Scientist: The target is a PqqD family protein from Pseudomonas: MSDITGEATVIRNASVLAAEIGGELVLMSVSQWHYFGLNSVASDIWERLASPVRVDTLCEALVAEYDADIQVIRQDVMELLSKLVSRELIEVQA

The starting design is a 77-residue minibinder: KRDYLIKIEERPVQGIYFAIDKDGNLIILYLINFKGEDLVFRVILDKNGNVLDYDFLEEPELDEDYDWEYYPPELNQ

Backbone model:
């Protein structure tokens, strides 16, 4: 069960491989038989996870850059991050 | 401000080829279909499992000098 909250700090898992095609990222882990395609906004988020970042800080940065309400962004980011944690693509730091 | 939509899709690879090169490295070719386009994602690992290189291949074809093993998608289950 994921403990992701706005106060959590997340970082992408260093073992995940990412390659760009058409301005979007494809993620691959050699231990998995699945790939993950990220659209441009999801790819931007992935790149922001190169260093540890608080979820609240990430959401505030996205509000400043994208035309969407903070509550919509927070919900969508939490859903994305929960998926990424469940697939071991990112880690939650204590 | 730019338009906003977060999308992530998870899809199974369509198959895997792998081989050992002359230096003992593991070459893995993941066959994927991305937005309707068949692509090959190559990963090269050293004997300790460290990633030496990875990227999409522009003109993928199997090097006939290697003994390729193929794993079809039904084995992903």
């Amino acid at each position: 069960m994921s403990d992701i909250t706005g106060e959590a700090t997340v970082i992408r898992n260093a073992s995940v491989l990412a390659a760009e095609i058409g301005g979007e990222l494809v993620l691959m882990s050699v231990s998995q038989w699945h790939y993950f395609g990220l659209n441009s906004v999801a790819s931007d988020i992935w790149e922001r996870l190169a260093s540890p970042v608080r979820v609240d800080t990430l959401c505030e940065a996205l509000v400043a850059e994208y035309d969407a309400d903070i509550q919509v962004i927070r919900q969508d980011v939490m859903e994305l991050l929960s998926k990424l944690v469940s697939r071991e693509l990112i880690e939650v730091q204590a | 401000k730019r338009d906003y939509l977060i999308k992530i899709e998870e899809r199974p690879v369509q198959g895997i080829y792998f081989a050992i090169d002359k230096d003992g490295n593991l070459i893995i070719l993941y066959l994927i279909n991305f937005k309707g386009e068949d692509l090959v994602f190559r990963v090269i690992l050293d004997k300790n499992g460290n990633v030496l290189d990875y990227d999409f291949l522009e003109e993928p074809e199997l090097d006939e000098d290697y003994d390729w093993e193929y794993y079809p998608p039904e084995l992903n289950q």

How does it sit?

Colleague: Every structure and binding effect here is computed, not measured. Binder residues 7 to 13 pair backbones with the target between W33 and N39. The binder's N-terminal loop lies against the target's helices, and its sheet covers target L17, A19, I21, V26 and M28. The best design so far is our template.

Scientist: Take E9T, V13Y, Y30M and F34V. E9 pairs with target G37, V13 touches target M28, W33 and H34, Y30 meets target M28 and V30, and F34 covers target I21 and V26. What is the expected effect?

Colleague: They are expected to diminish binding. Y13 reaches target Y35, but Y13 and M30 both leave target M28, and V34 leaves target V26. Thinner hydrophobic cover may be the cost.

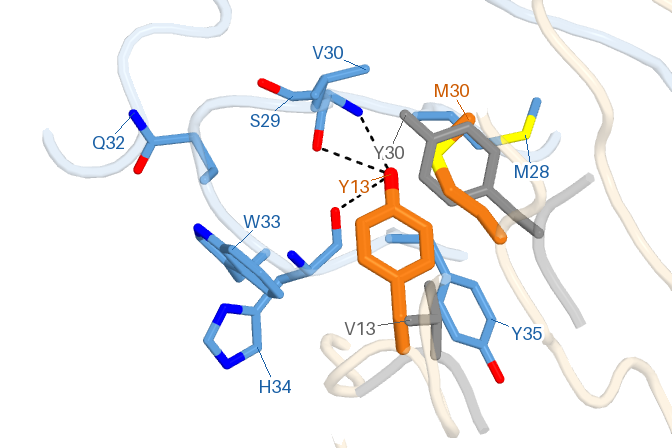
V13Y and Y30M near target M28, W33 and Y35, with old side chains gray, new ones orange and target residues blue. Here and below, any dashes link polar atoms that lie close in one sampled model; the text follows the consensus of the predictions, so the two can differ.

Scientist: Are K7Y, I8V, E9D and E10T likely to strengthen binding? K7 and E9 pair with the target's backbone, I8 touches target F36, L38 and L80, and E10 forms salt bridges with target K83 and R87.

Colleague: No, they probably weaken it. The pairing survives, but the shorter V8 misses target F36 and uncharged T10 loses the salt bridges. Either could contribute.

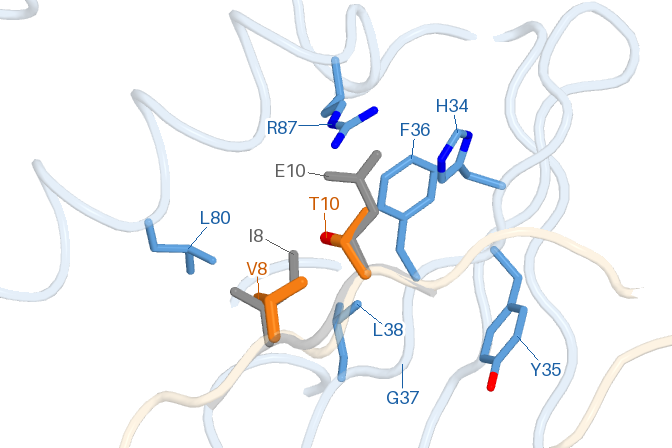
E10T and I8V near target F36, L38, L80 and R87.

Scientist: Do R2L, E9P, P12K and Y54D weaken the interaction? R2 bridges to target D44 and E65, E9 pairs with target G37, P12 touches target H34, and Y54 rests on target L17 and A18.

Colleague: Yes, it is predicted to weaken greatly, and no reliable placement emerges. Proline lacks the amide hydrogen for strand pairing, and aspartate suits a nonpolar patch poorly, but these are only suspects.

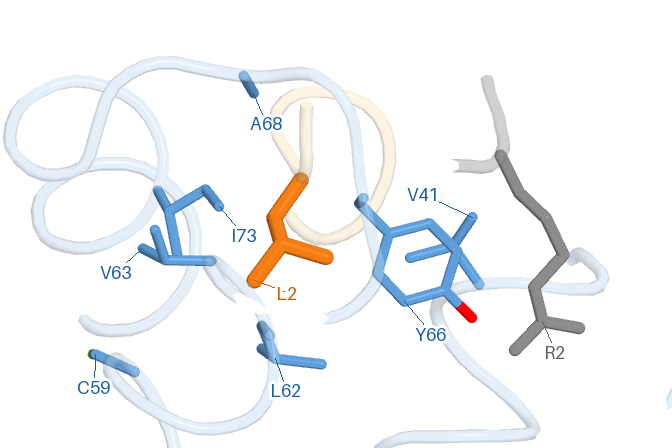
R2L, laid onto the template's pose, near target V63, Y66 and A68.

Scientist: K7 hydrogen-bonds to target N39, and V13 pairs with target W33. Following K7F and V13P, how does the binder compare with the template?

Colleague: It is predicted to bind worse. F7 keeps its bonds, while P13 retains only packing against target W33. Binder L39 and F41 also lose contacts, so the cause is unclear.

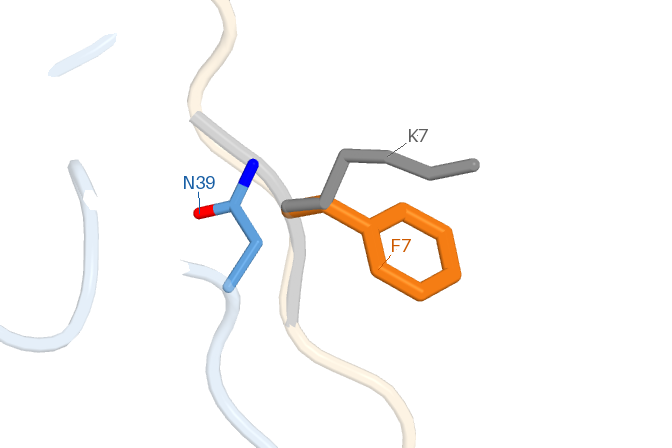
K7F beside target N39.

Scientist: Would V13F and K35R strengthen the grip? V13 sits by target M28, W33 and H34, and K35 forms a salt bridge with target E24.

Colleague: No, the modelled grip weakens. F13 adds target Y35 and R35 keeps the bridge, so local contacts don't explain it. Far away, binder K1 loses several contacts.

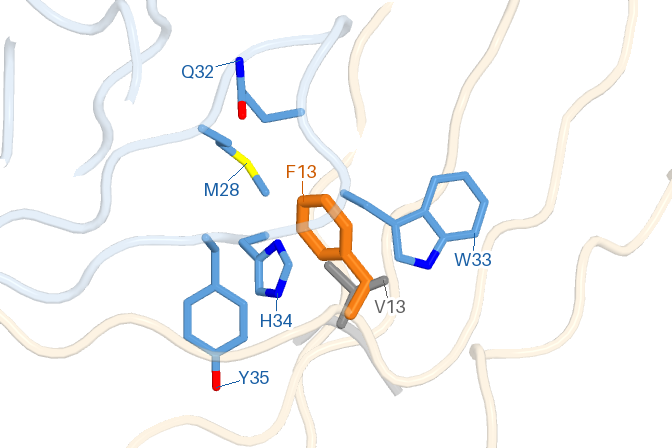
V13F among target M28, W33, H34 and Y35.

Scientist: What should we expect from E10D, V13L, I32T and K35L? E10 and K35 make those salt bridges, V13 reaches target M28, and I32 touches target Y35.

Colleague: Diminished binding is expected. D10 keeps its bridges and T32 its contact, but L35 cannot pair with a charge, L13 leaves target M28, and target L17 loses cover. These losses may add up.

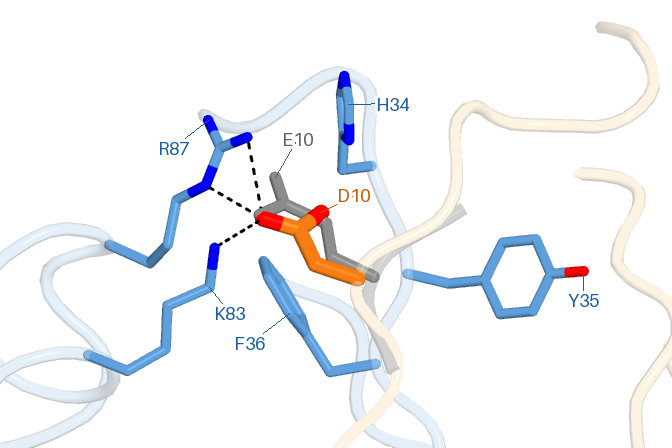
E10D near target H34, K83 and R87.

Scientist: Are E9D, E10F, R11Y and Y30F likely to help? E9 and R11 pair with target G37 and Y35, E10 bridges to target K83 and R87, and Y30 hydrogen-bonds to target V30.

Colleague: No, they probably weaken binding. The pairing holds and F30 reaches target W33, but the salt bridges and Y30's hydrogen bond go. The new packing apparently doesn't compensate.

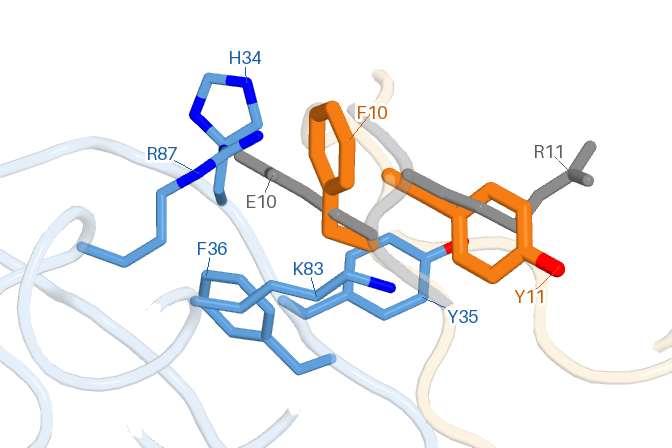
E10F and R11Y near target Y35, F36 and R87.

Scientist: I16 touches target W33, and F56 covers target A19, I21 and V26. Do I16T and F56H weaken the interaction?

Colleague: No, it is predicted to be essentially unaffected, and the template stays. T16 keeps its contact, while H56 holds only target A19. Binder I32 picks up target V26, perhaps compensating.

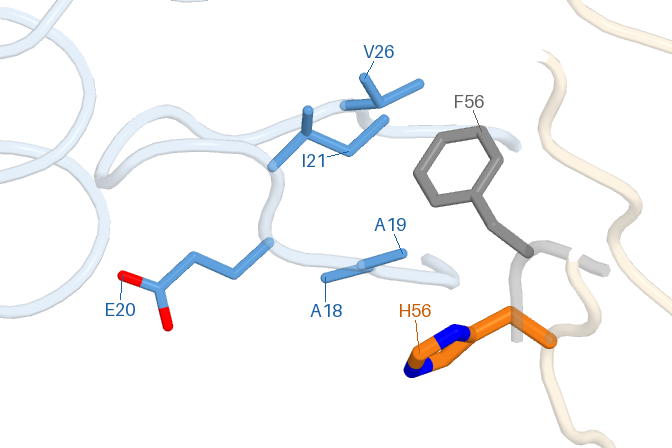
F56H near target A19, I21 and V26.

Scientist: R2 bonds with target D44, E65, Y66 and D67, while D3 grazes target V41 and Y66. How does a design with R2Y and D3E compare?

Colleague: It is predicted to bind comparably, and isn't kept. Neither new residue holds a lasting contact, which suggests this tip contributes less than its bonds imply.

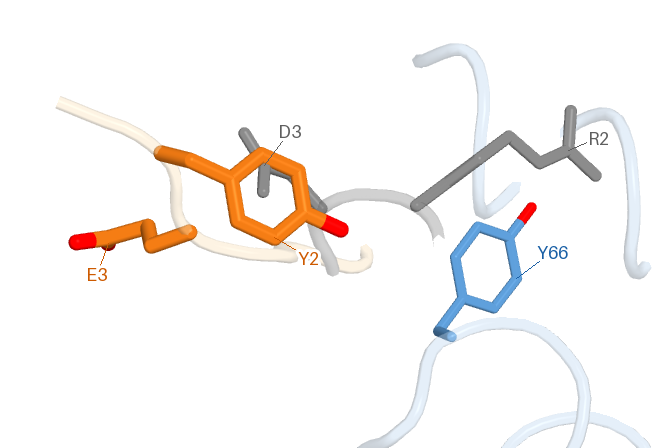
R2Y and D3E near target Y66, with the old binder laid onto the new pose.

Scientist: Would F34L and F56L strengthen the grip? Both phenylalanines lie on target I21 and V26, and F56 also on target A19.

Colleague: Yes, the predicted grip strengthens, and this becomes the template. L34 takes target V26, and L56 target A19 and I21. Binder F41 gains target V26, and Y54 bonds to the backbone of target A18. Smaller side chains may let the sheet settle better.

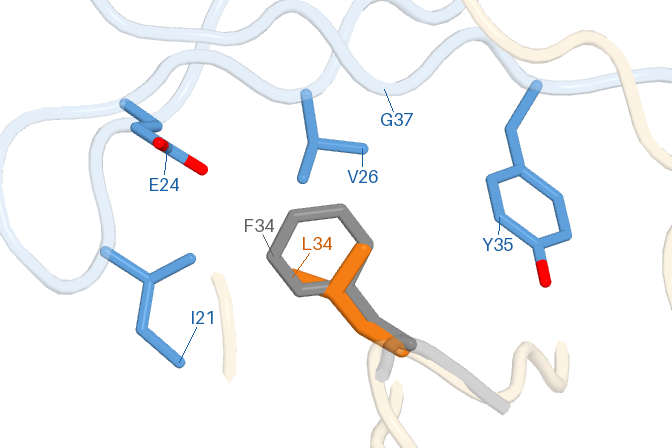
F34L near target I21, V26 and Y35.

Scientist: What is the expected effect of Y30R and I32V? Y30 meets target M28 and V30, and I32 meets target Y35.

Colleague: They are expected to diminish binding. V32 keeps its contact and R30 adds a hydrogen bond to target Q32, but binder V13 loses target M28 and H34. A charge may sit poorly in this largely nonpolar spot.

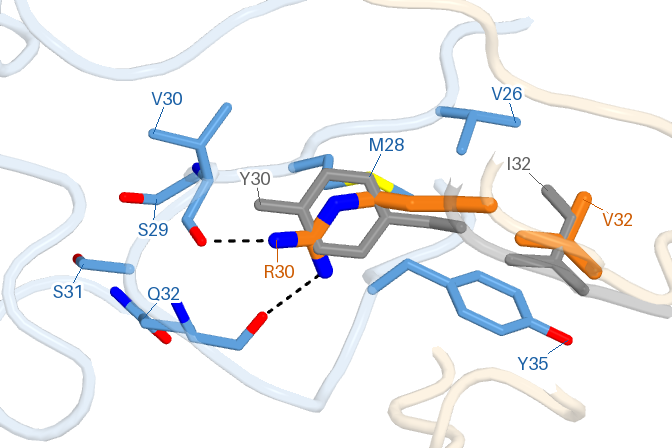
Y30R and I32V near target M28, V30, Q32 and Y35.

Scientist: V13 and N76 both touch target W33, V13 through its backbone too. Are V13P and N76I likely to strengthen binding?

Colleague: Yes, likely, and both enter the template. P13 gives up the backbone bond, but both residues rest on target W33, whose ring may prefer isoleucine to asparagine. V13P also appeared in a poorer design, so its effect may depend on context.

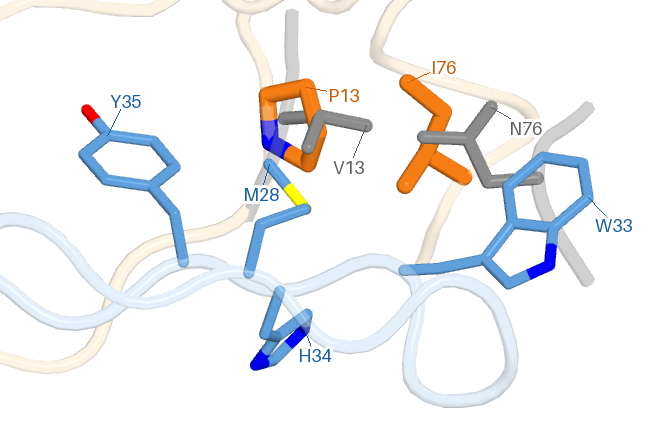
V13P and N76I near target W33.

Scientist: Do R11Y and F41E weaken the interaction? R11 pairs with target Y35, and F41 spans target L17, A19, V26 and M28.

Colleague: Yes, a large weakening is predicted. Y11 keeps the pairing, whereas E41 reaches only target M28. Putting a carboxylate into this hydrophobic patch is the likelier cause, though R11Y isn't cleared.

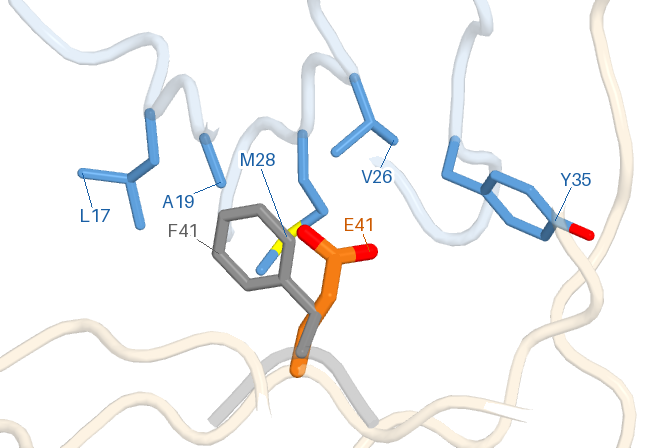
F41E facing target L17, A19, V26 and M28.

Scientist: L34 touches target V26 and Y35, and Y71 touches target W33. How does the binder compare after L34A and Y71R?

Colleague: It is predicted to bind comparably, so the template stands. Both new residues only brush the target, suggesting that neither position is an anchor.

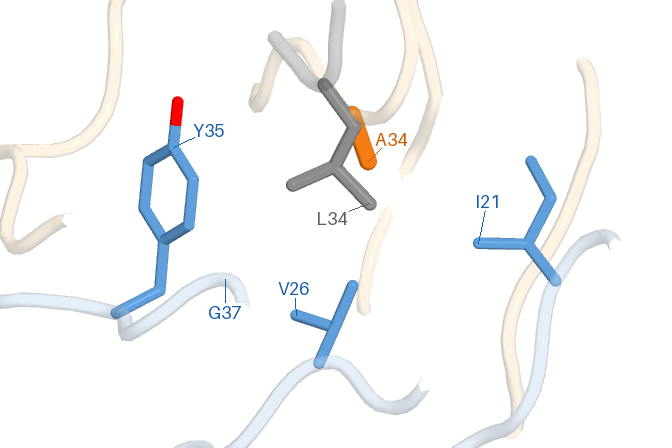
L34A near target I21, V26 and Y35.

Scientist: Would L5F, K7F, R11G and Y30M strengthen the grip? L5 and K7 bond to target N39, R11 pairs with target Y35, and Y30 touches target M28.

Colleague: Yes, the modelled grip strengthens, and all four are kept. The backbone bonds persist, G11 adds one to target H34, and M30 and binder I28 reach target W33. These gains may outweigh losses such as E10's bridge to target K83, but no single mutation can be credited.

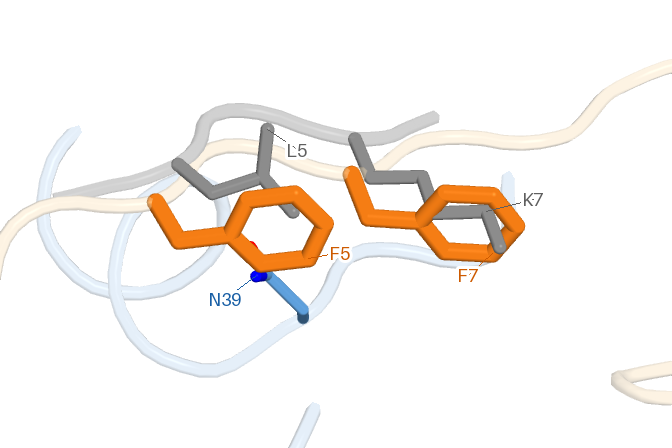
K7F and L5F beside target N39.

Scientist: E9 pairs with target G37, and L34 touches target V26 and Y35. What do you expect from E9Q and L34V?

Colleague: No real effect is expected, and the template stays. Q9 keeps the pairing, which uses only backbone atoms, and V34 still reaches target V26.

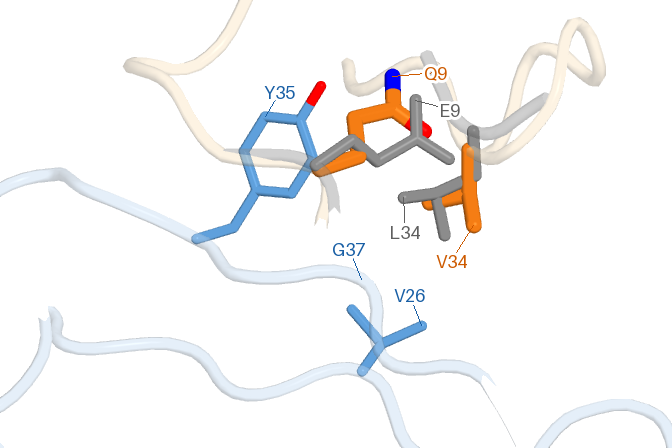
L34V and E9Q near target V26, Y35 and G37.

Scientist: Which design is best overall?

Colleague: The one carrying L5F, K7F, R11G, V13P, Y30M, F34L, F56L and N76I, predicted to bind far better than the start: KRDYFIFIEEGPPQGIYFAIDKDGNLIILMLINLKGEDLVFRVILDKNGNVLDYDLLEEPELDEDYDWEYYPPELIQ

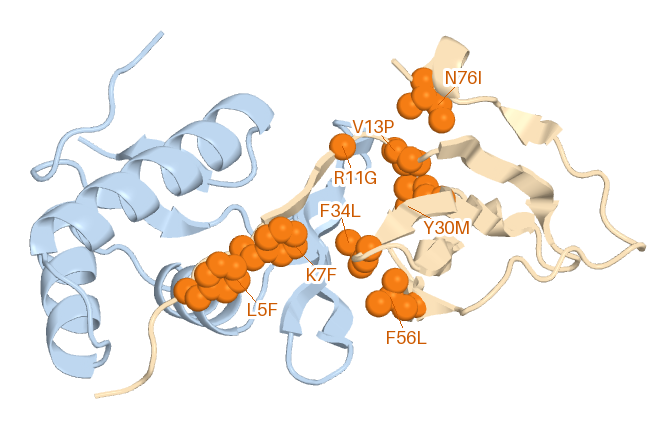
The final complex, with the target pale blue, the binder pale orange and changed side chains as orange spheres.

Scientist: What does this target want from a binder?

Colleague: The predictions favor backbone pairing from binder positions 7, 9 and 11 to target N39, G37 and Y35, with Y4, I6 and I8 against the helices. They favor a large hydrophobic residue at binder 41 over target L17, A19, V26 and M28, with Y54 nearby and leucines at 34 and 56, though 34 tolerates smaller residues. Around target W33, they favor nonpolar partners such as P13, M30 and I76.

They argue against charges facing these hydrophobic patches and proline within the paired strand. Designs with a bulkier residue at binder 13, or without the acid at 10, also fared worse, though always alongside other mutations.